Interviewer: A loop proline stands out at this site on a DUF2171 domain-containing protein from Hyphomicrobiales. The binder is a nanobody, numbered sequentially along its chain.

The target sequence, possibly one domain of the protein, is: MASASQIREHMDVISSDKKTVGKVDHMEGTDKIKLTKQSSPDGQHHHFIPMSWVDHVDQHVHLNKSGADVTLHWQHGRQ

The starting nanobody is: QVQLVESGGGVVQPGRSLRLSCAASGFTDDIYWMGWYRQAPGKQRELVASIIIVGGRTNYADSVKGRFTISRDNSKNTMYLQMNSLKPEDTAVYYCATASFTEHGTARYWGQGTQVTVSS

Predicted complex (target, then binder):
């Protein structure tokens, strides 16, 4: 079971179908992972994914969601 | 090899319409996002319209909302930009762009551009 303390800046975020969907910018609280702007398709926005999508963490953050599912449900940041 | 080919540009009078097309070929990874950018002489390239492939969520620049519509033909891997009520300030080279996830990160591709000129 992964915890927020395992999530660090610059870690790659890997989907269940083994795509790199982004890099960690930082944790927003203990429940959301903020992805870098460069992880967004236009390079100008942060997206957020919930900790509940994290399957396990090693050198990378591994999700239990496919890349398609990530794009369908990730939250768009205000800035 | 990956190719994005724009078409449909031209010279039109203000108030008229144009429809741009972007045909994508040669992709082996799933495209998850498609968009249109434009760049006028001396200005920065700006995102005009985009679509997330899964779910079809669209986004538009404020300057084109209500006038431009992005759409996609699932059967032909082609994206369109319907541009209505064109204004001289819409004059620019229009580029289509895509994003795909790969095992190494996001891959982004650009077309060569098509000129749109709205003459006053």
């Amino acid at each position: 079971m992964a915890s927020a303390s395992q999530i660090r800046e610059h870690m790659d975020v890997i989907s269940s179908d083994k795509k790199t969907v982004g890099k960690v910018d930082h944790m927003e609280g203990t429940d959301k992972i903020k992805l870098t702007k460069q992880s967004s398709p236009d390079g100008q926005h942060h997206h957020f994914i919930p900790m509940s999508w994290v399957d396990h963490v090693d050198q990378h953050v591994h999700l239990n969601k496919s890349g398609a599912d990530v794009t369908l449900h990730w939250q768009h940041g205000r800035q | 090899q990956v190719q994005l080919v724009e078409s449909g540009g031209g010279v039109v009078q203000p108030g008229r319409s144009l429809r741009l097309s972007c045909a994508a070929s040669g992709f082996t990874d799933d495209i998850y996002w498609m968009g249109w950018y434009r760049q006028a002489p001396g200005k920065q390239r700006e995102l005009v319209a985009s679509i997330i492939i899964v779910g079809g969520r669209t986004n538009y620049a404020d300057s084109v909302k209500g006038r431009f519509t992005i759409s996609r033909d699932n059967s032909k891997n082609t994206m369109y930009l319907q541009m209505n009520s064109l204004k001289p300030e819409d004059t620019a080279v229009y580029y289509c762009a895509t994003a795909s996830f790969t095992e190494h990160g996001t891959a982004r591709y650009w077309g060569q551009g098509t000129q749109v000129t709205v003459s006053s």

How do they meet?

Designer: The structures are predictions, and every verdict on binding is computed from their interfaces rather than measured. That proline, target Pro41, lies against the binder's Tyr32 and Trp33 in CDR1 and Ala99 in CDR3. Also in CDR3, Phe101 rests among target Lys19, Val21, Gly67, Thr71 and Trp74. Binder Thr102 and Glu103 hydrogen-bond through their backbone to target Thr20, while binder Arg108 bonds to the backbone of the proline's loop. Binder Asp29 forms a salt bridge with target Lys19, and Val54 in CDR2 leans on the target's helical Ala68 and Leu72.

Interviewer: With the starting nanobody as the current lead, what does the replacement A99K do?

Designer: Predicted affinity decreases sharply. Alanine's methyl group sits against target Pro41, whereas the lysine variant cannot be placed reliably on the target. A long side chain probably has too little room there.

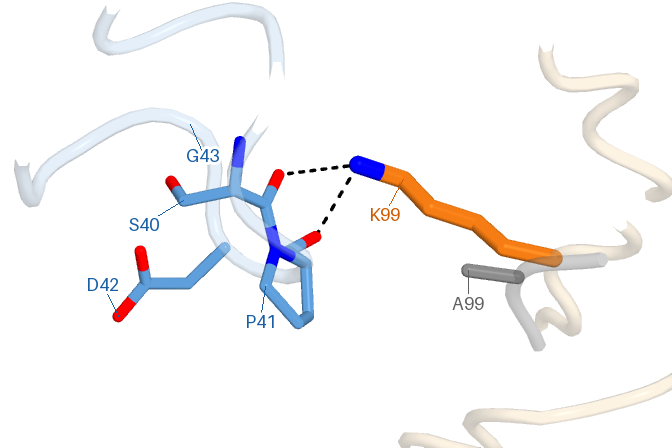
A99K beside target Ser40, Pro41 and Asp42, with the old side chain gray, the new one orange and target residues blue. In every panel, a dashed line is a polar contact in that particular model; the text goes by what most predictions agree on, which may be fewer bonds.

Interviewer: What about T102Y, further along CDR3?

Designer: It is predicted to be severely damaging. Binder Thr102 pairs backbone to backbone with target Thr20, and with tyrosine no dependable binding mode emerges. Tyrosine has the same backbone groups, so its bulk may be keeping them from lining up.

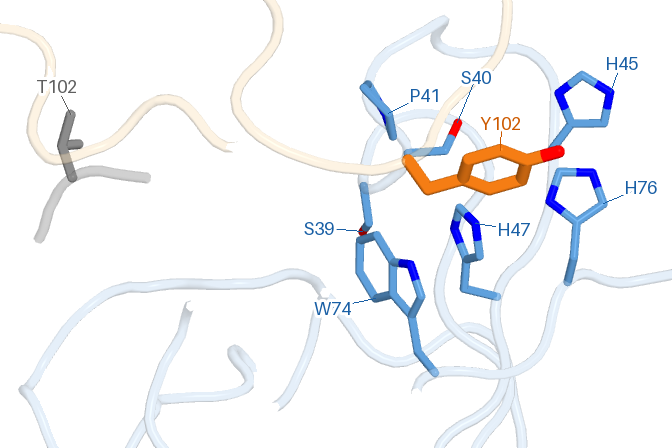
T102Y overlaid on the earlier pose, near target Ser39, His45 and Trp74.

Interviewer: And A107P, in the same loop?

Designer: That is computed to be strongly unfavorable. The alanine has no consistent target contact, yet the variant's placement becomes uncertain. Proline restricts the backbone and removes an amide hydrogen, which could distort the loop beside binder Arg108.

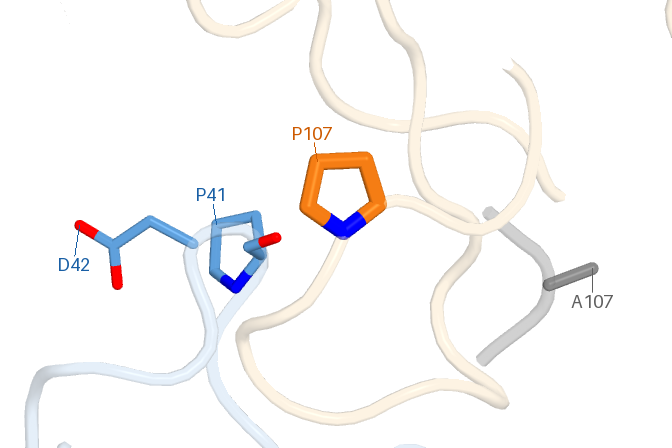
A107P overlaid on the earlier pose, near target Pro41 and Asp42.

Interviewer: How does G105Y fare?

Designer: Predicted affinity decreases greatly. This CDR3 glycine only grazes target Thr20, and tyrosine yields no convincing complex. The loop may need glycine's flexibility, or may lack space for a ring.

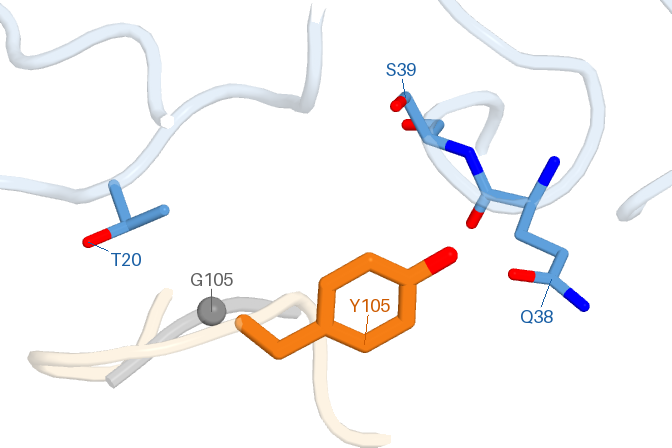
G105Y with target Thr20, Gln38 and Ser39.

Interviewer: What happens next door with T106N?

Designer: It is predicted to be tolerated, with essentially no change, and is not carried forward. Threonine brushes target Thr20 and Ser39, while asparagine hydrogen-bonds to the backbone of target Ser39 and Ser40. Those bonds may merely repay the cost of taking the amide out of water.

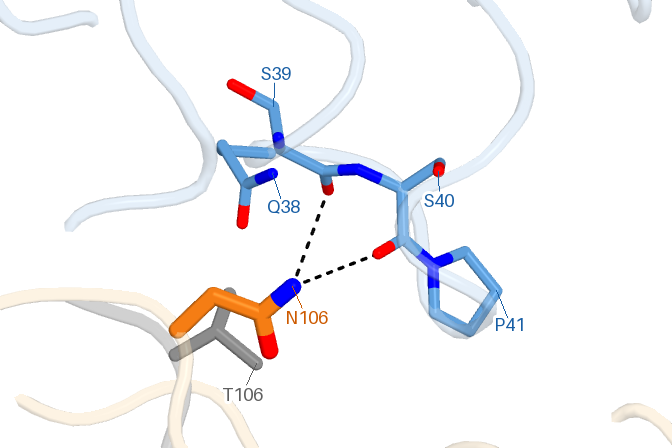
T106N with target Gln38, Ser39, Ser40 and Pro41.

Interviewer: And T106A at that position?

Designer: This one is computed to be unfavorable. Threonine's light contacts give way to an uncertain binding position. Since asparagine serves and alanine falls short, a polar side chain seems useful beside this target loop.

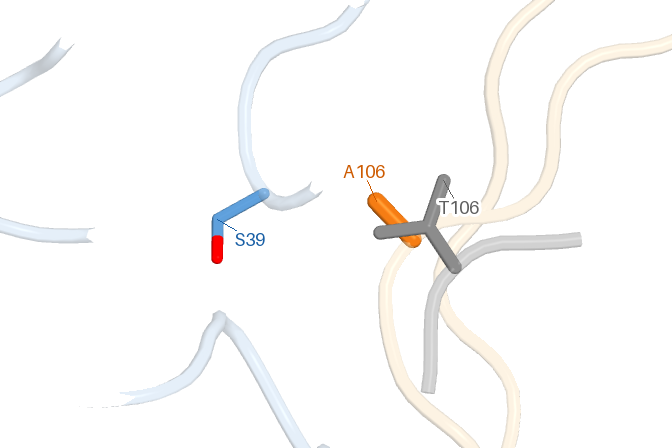
T106A beside target Ser39.

Interviewer: Turning to CDR2, what does R57Y do?

Designer: It is predicted to be highly damaging. Binder Arg57 has no persistent partner on the target in the current lead, and the tyrosine variant has no trustworthy placement. A flexible, charged side chain becomes aromatic, but the contacts do not explain the loss.

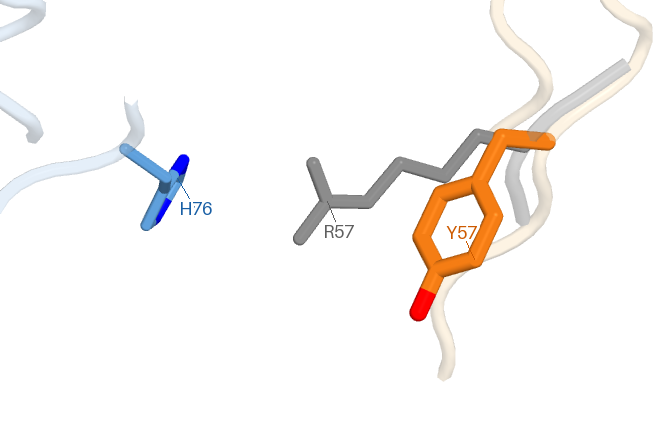
R57Y overlaid on the earlier pose, near target His76.

Interviewer: What about I53T, also in CDR2?

Designer: Predicted affinity increases, and this variant becomes the current lead. Neither isoleucine nor threonine makes a lasting target contact, although binder Arg108 now also rests against target Pro41. The effect looks indirect: a smaller, more polar side chain may alter how the binding loops settle.

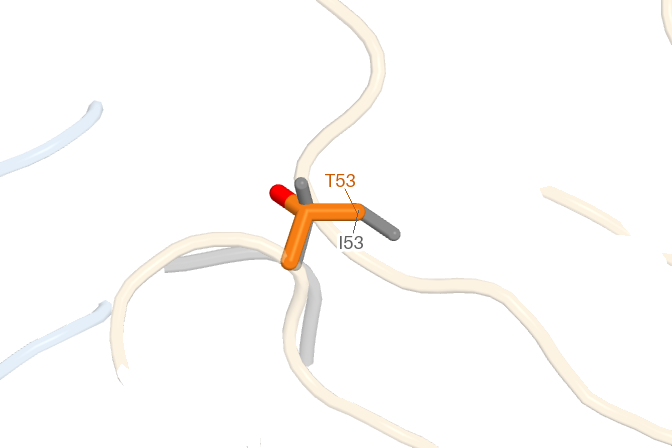
I53T, with no target residue close enough to be drawn.

Interviewer: With Thr53 in the binder, how does F101S turn out?

Designer: It is computed to be very unfavorable. Phenylalanine fills the patch around target Val21, Thr71 and Trp74, and with serine the complex is no longer well defined. A small hydroxyl side chain presumably cannot cover that largely nonpolar surface.

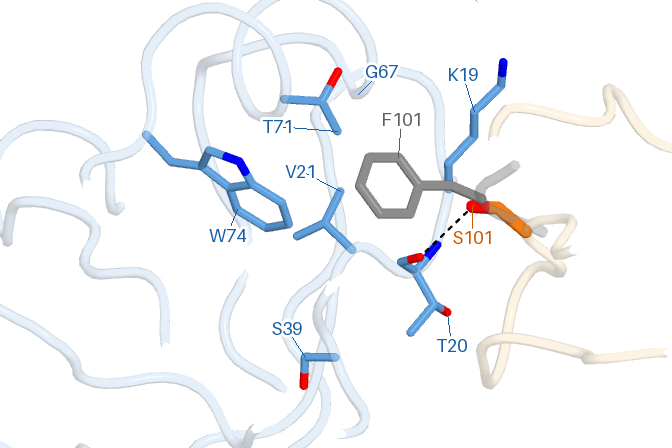
F101S among target Lys19, Val21, Thr71 and Trp74.

Interviewer: What does the trial of G55L show?

Designer: Predicted affinity decreases. This CDR2 glycine hardly reaches target Leu72, while leucine packs against it. An added hydrophobic contact can still be a poor trade, perhaps here because the turn prefers backbone angles that glycine adopts most easily.

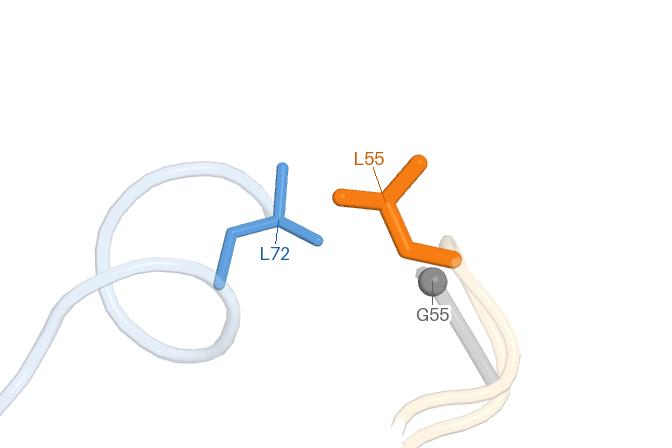
G55L beside target Leu72.

Interviewer: And R108V, back in CDR3?

Designer: It is predicted to be severely damaging. Arginine hydrogen-bonds to the backbone of target Gln38, Ser40 and Pro41 and lies against that proline. The valine variant finds no reliable fit, probably because its short side chain can neither reach those carbonyls nor donate hydrogen bonds.

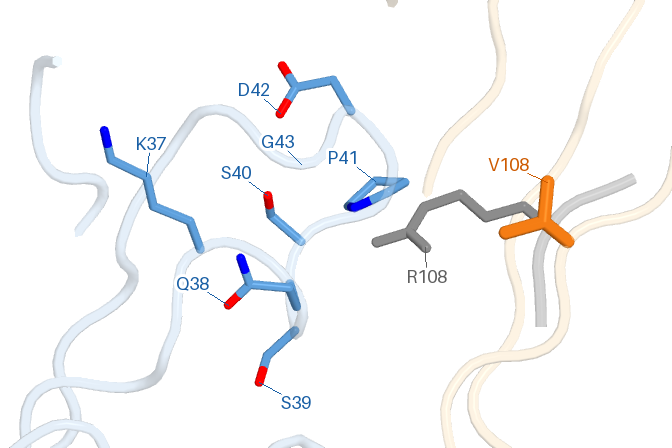
R108V with target Gln38, Ser40 and Pro41.

Interviewer: In CDR1, what comes of Y32F?

Designer: Predicted affinity decreases steeply. Tyrosine lies against target Pro41 and Thr71, and phenylalanine leaves the binder's position in doubt. Only a hydroxyl is removed, and it has no evident hydrogen bond to the target, so the contacts leave this result unexplained.

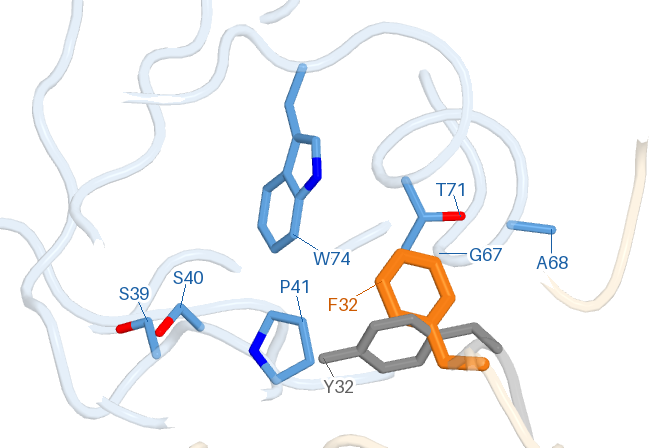
Y32F overlaid on the earlier pose, near target Pro41, Thr71 and Trp74.

Interviewer: How about F101L?

Designer: It is predicted to be tolerated, about level with the current lead, which keeps phenylalanine. Leucine retains the contacts with target Lys19, Val21, Gly67 and Thr71 but loses target Trp74. Unlike serine, it apparently supplies enough hydrophobic bulk in this setting.

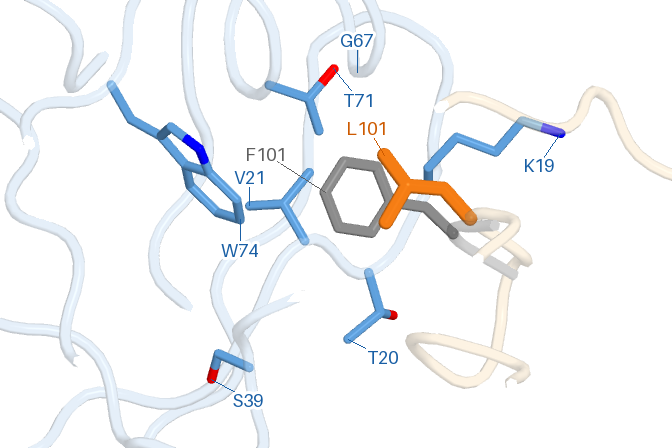
F101L among target Lys19, Val21, Gly67, Thr71 and Trp74.

Interviewer: What does Y32V do?

Designer: It is predicted to be strongly advantageous, and joins I53T in the current lead. Where tyrosine packs against target Pro41 and Thr71, valine only skims that threonine. Elsewhere, binder Trp33 gains contact with target Asp42, framework Tyr37 hydrogen-bonds to that aspartate's backbone, and binder Phe101 trades target Gly67 for Pro41. Binder Arg108 loses its packing against the proline but keeps its hydrogen bonds.

Removing the ring may let the target loop settle differently against the nanobody. Phenylalanine keeps the ring and would offer no such room.

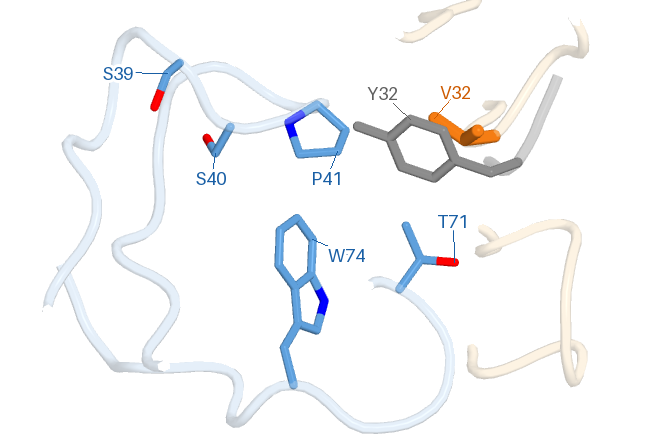
Y32V with target Pro41, Thr71 and Trp74.

Interviewer: From that design, what is the effect of G55Q?

Designer: It is computed to be strongly unfavorable. Glycine sits at the edge of target Leu72, and glutamine gives no credible arrangement of the complex. With both a polar and a nonpolar replacement faring worse, glycine's compactness or backbone freedom is probably what matters.

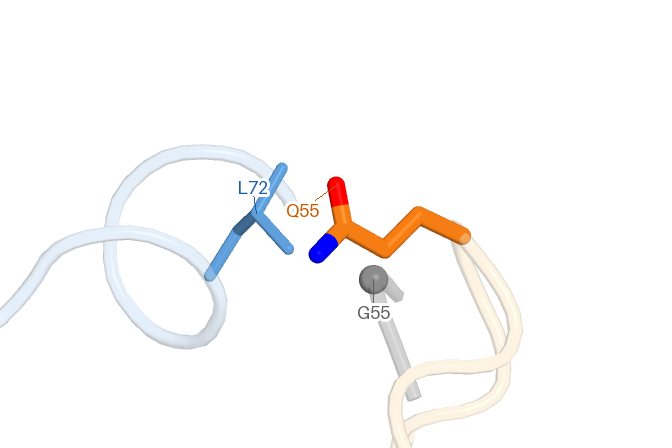
G55Q beside target Leu72.

Interviewer: And A99M?

Designer: Predicted affinity decreases by a wide margin. Methionine touches target Pro41, as alanine does, but binder Phe101 shifts from that proline back to target Gly67. Binder Thr106 also loses a hydrogen bond that it makes to the backbone of target Ser39 in the current lead. Together with the lysine result, this suggests that long side chains crowd the target loop away from its other partners.

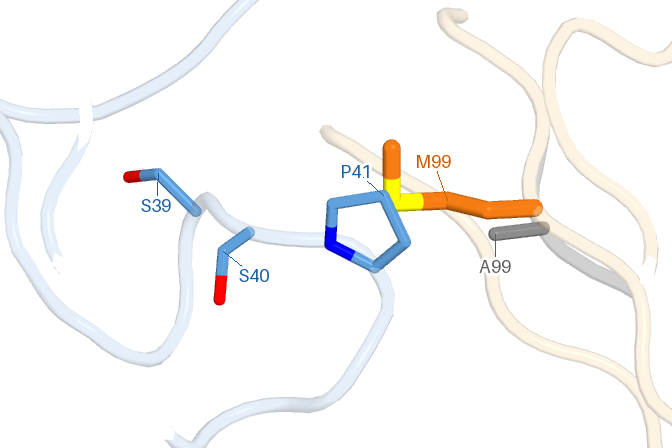
A99M with target Ser39, Ser40 and Pro41.

Interviewer: What does F101L do with Val32 in the binder?

Designer: Here it is predicted to be highly damaging. Leucine keeps target Lys19, Val21 and Thr71 and picks up Gly67, but lacks phenylalanine's contacts with target Pro41 and Trp74. Closer packing of binder Val32 against target Thr71 does not compensate. Once the binder's Tyr32 is gone, the larger ring may be needed to reach the proline, so tolerance in one design need not transfer to another.

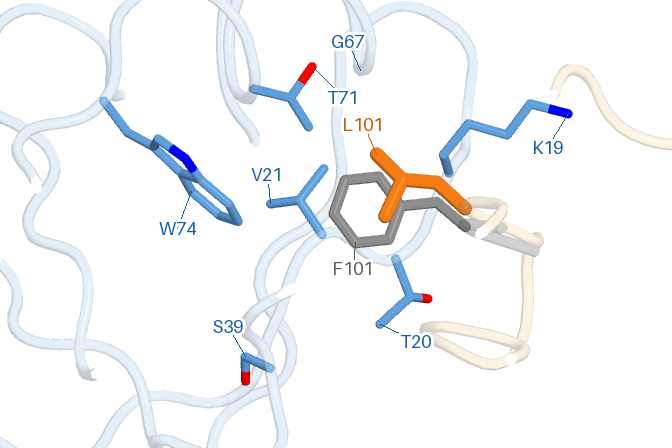
F101L with target Lys19, Val21, Gly67, Thr71 and Trp74.

Interviewer: How does R108S fare?

Designer: It is computed to be very unfavorable. Arginine's hydrogen bonds to the backbone of target Gln38, Ser40 and Pro41 disappear, leaving serine in faint contact with the proline. As with valine, the side chain seems too short, and being polar does not make up for it.

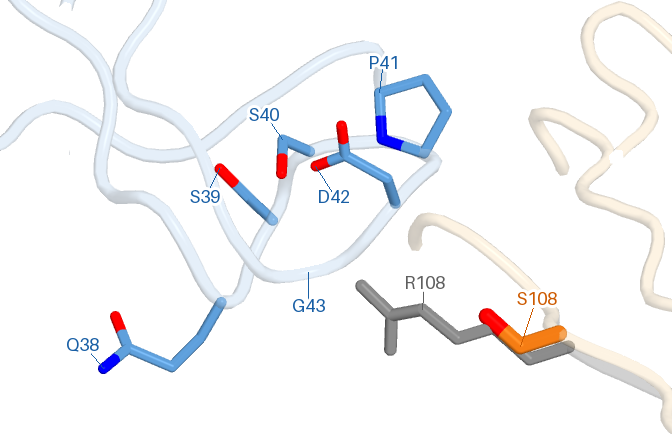
R108S with target Gln38, Ser39, Ser40 and Pro41.

Interviewer: Which design is best overall?

Designer: The one carrying I53T and Y32V. Its predicted binding is far better than the starting nanobody's, though the modelled interface is only moderately confident.

Its sequence is: QVQLVESGGGVVQPGRSLRLSCAASGFTDDIVWMGWYRQAPGKQRELVASIITVGGRTNYADSVKGRFTISRDNSKNTMYLQMNSLKPEDTAVYYCATASFTEHGTARYWGQGTQVTVSS

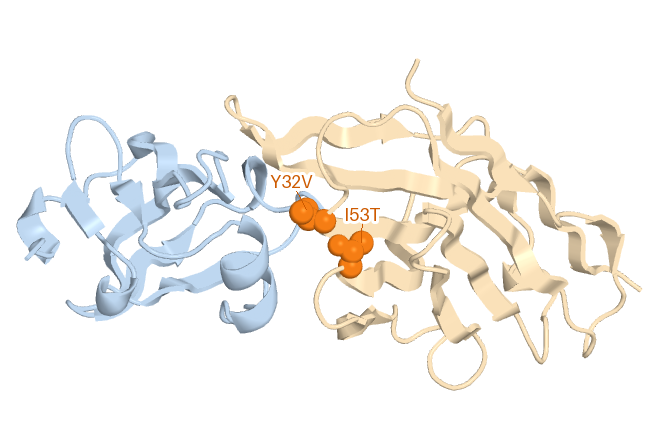
The whole final complex, with the target pale blue, the binder pale orange and the side chains changed by I53T and Y32V as orange spheres.

Interviewer: What does this target want from a binder?

Designer: The predictions favor a close but uncrowded fit around target Pro41. On the binder, that means a small Ala99, an aromatic Phe101 spanning from the proline to target Val21 and Trp74, and valine rather than a ring at position 32. They also favor hydrogen-bond donors for that target loop's backbone: the long Arg108 and a polar side chain at binder position 106. Away from direct contact, threonine is preferred to isoleucine at binder position 53.

The modelled interface also uses binder Asp29 against target Lys19, binder Trp33, Tyr37 and Leu47 around target Asp42, and binder Val54 on the target helix, though no trial tests those positions. The backbone of binder Thr102 and Glu103 holds target Thr20, and binder Arg57 rests on target His76 in the final design.

In the binder, the predictions argue against long side chains at 99, short ones at 108, shrinking Phe101 alongside Val32, tyrosine at 57, 102 or 105, alanine at 106 and proline at 107. They also favor keeping Gly55, even when a larger residue there would add a contact.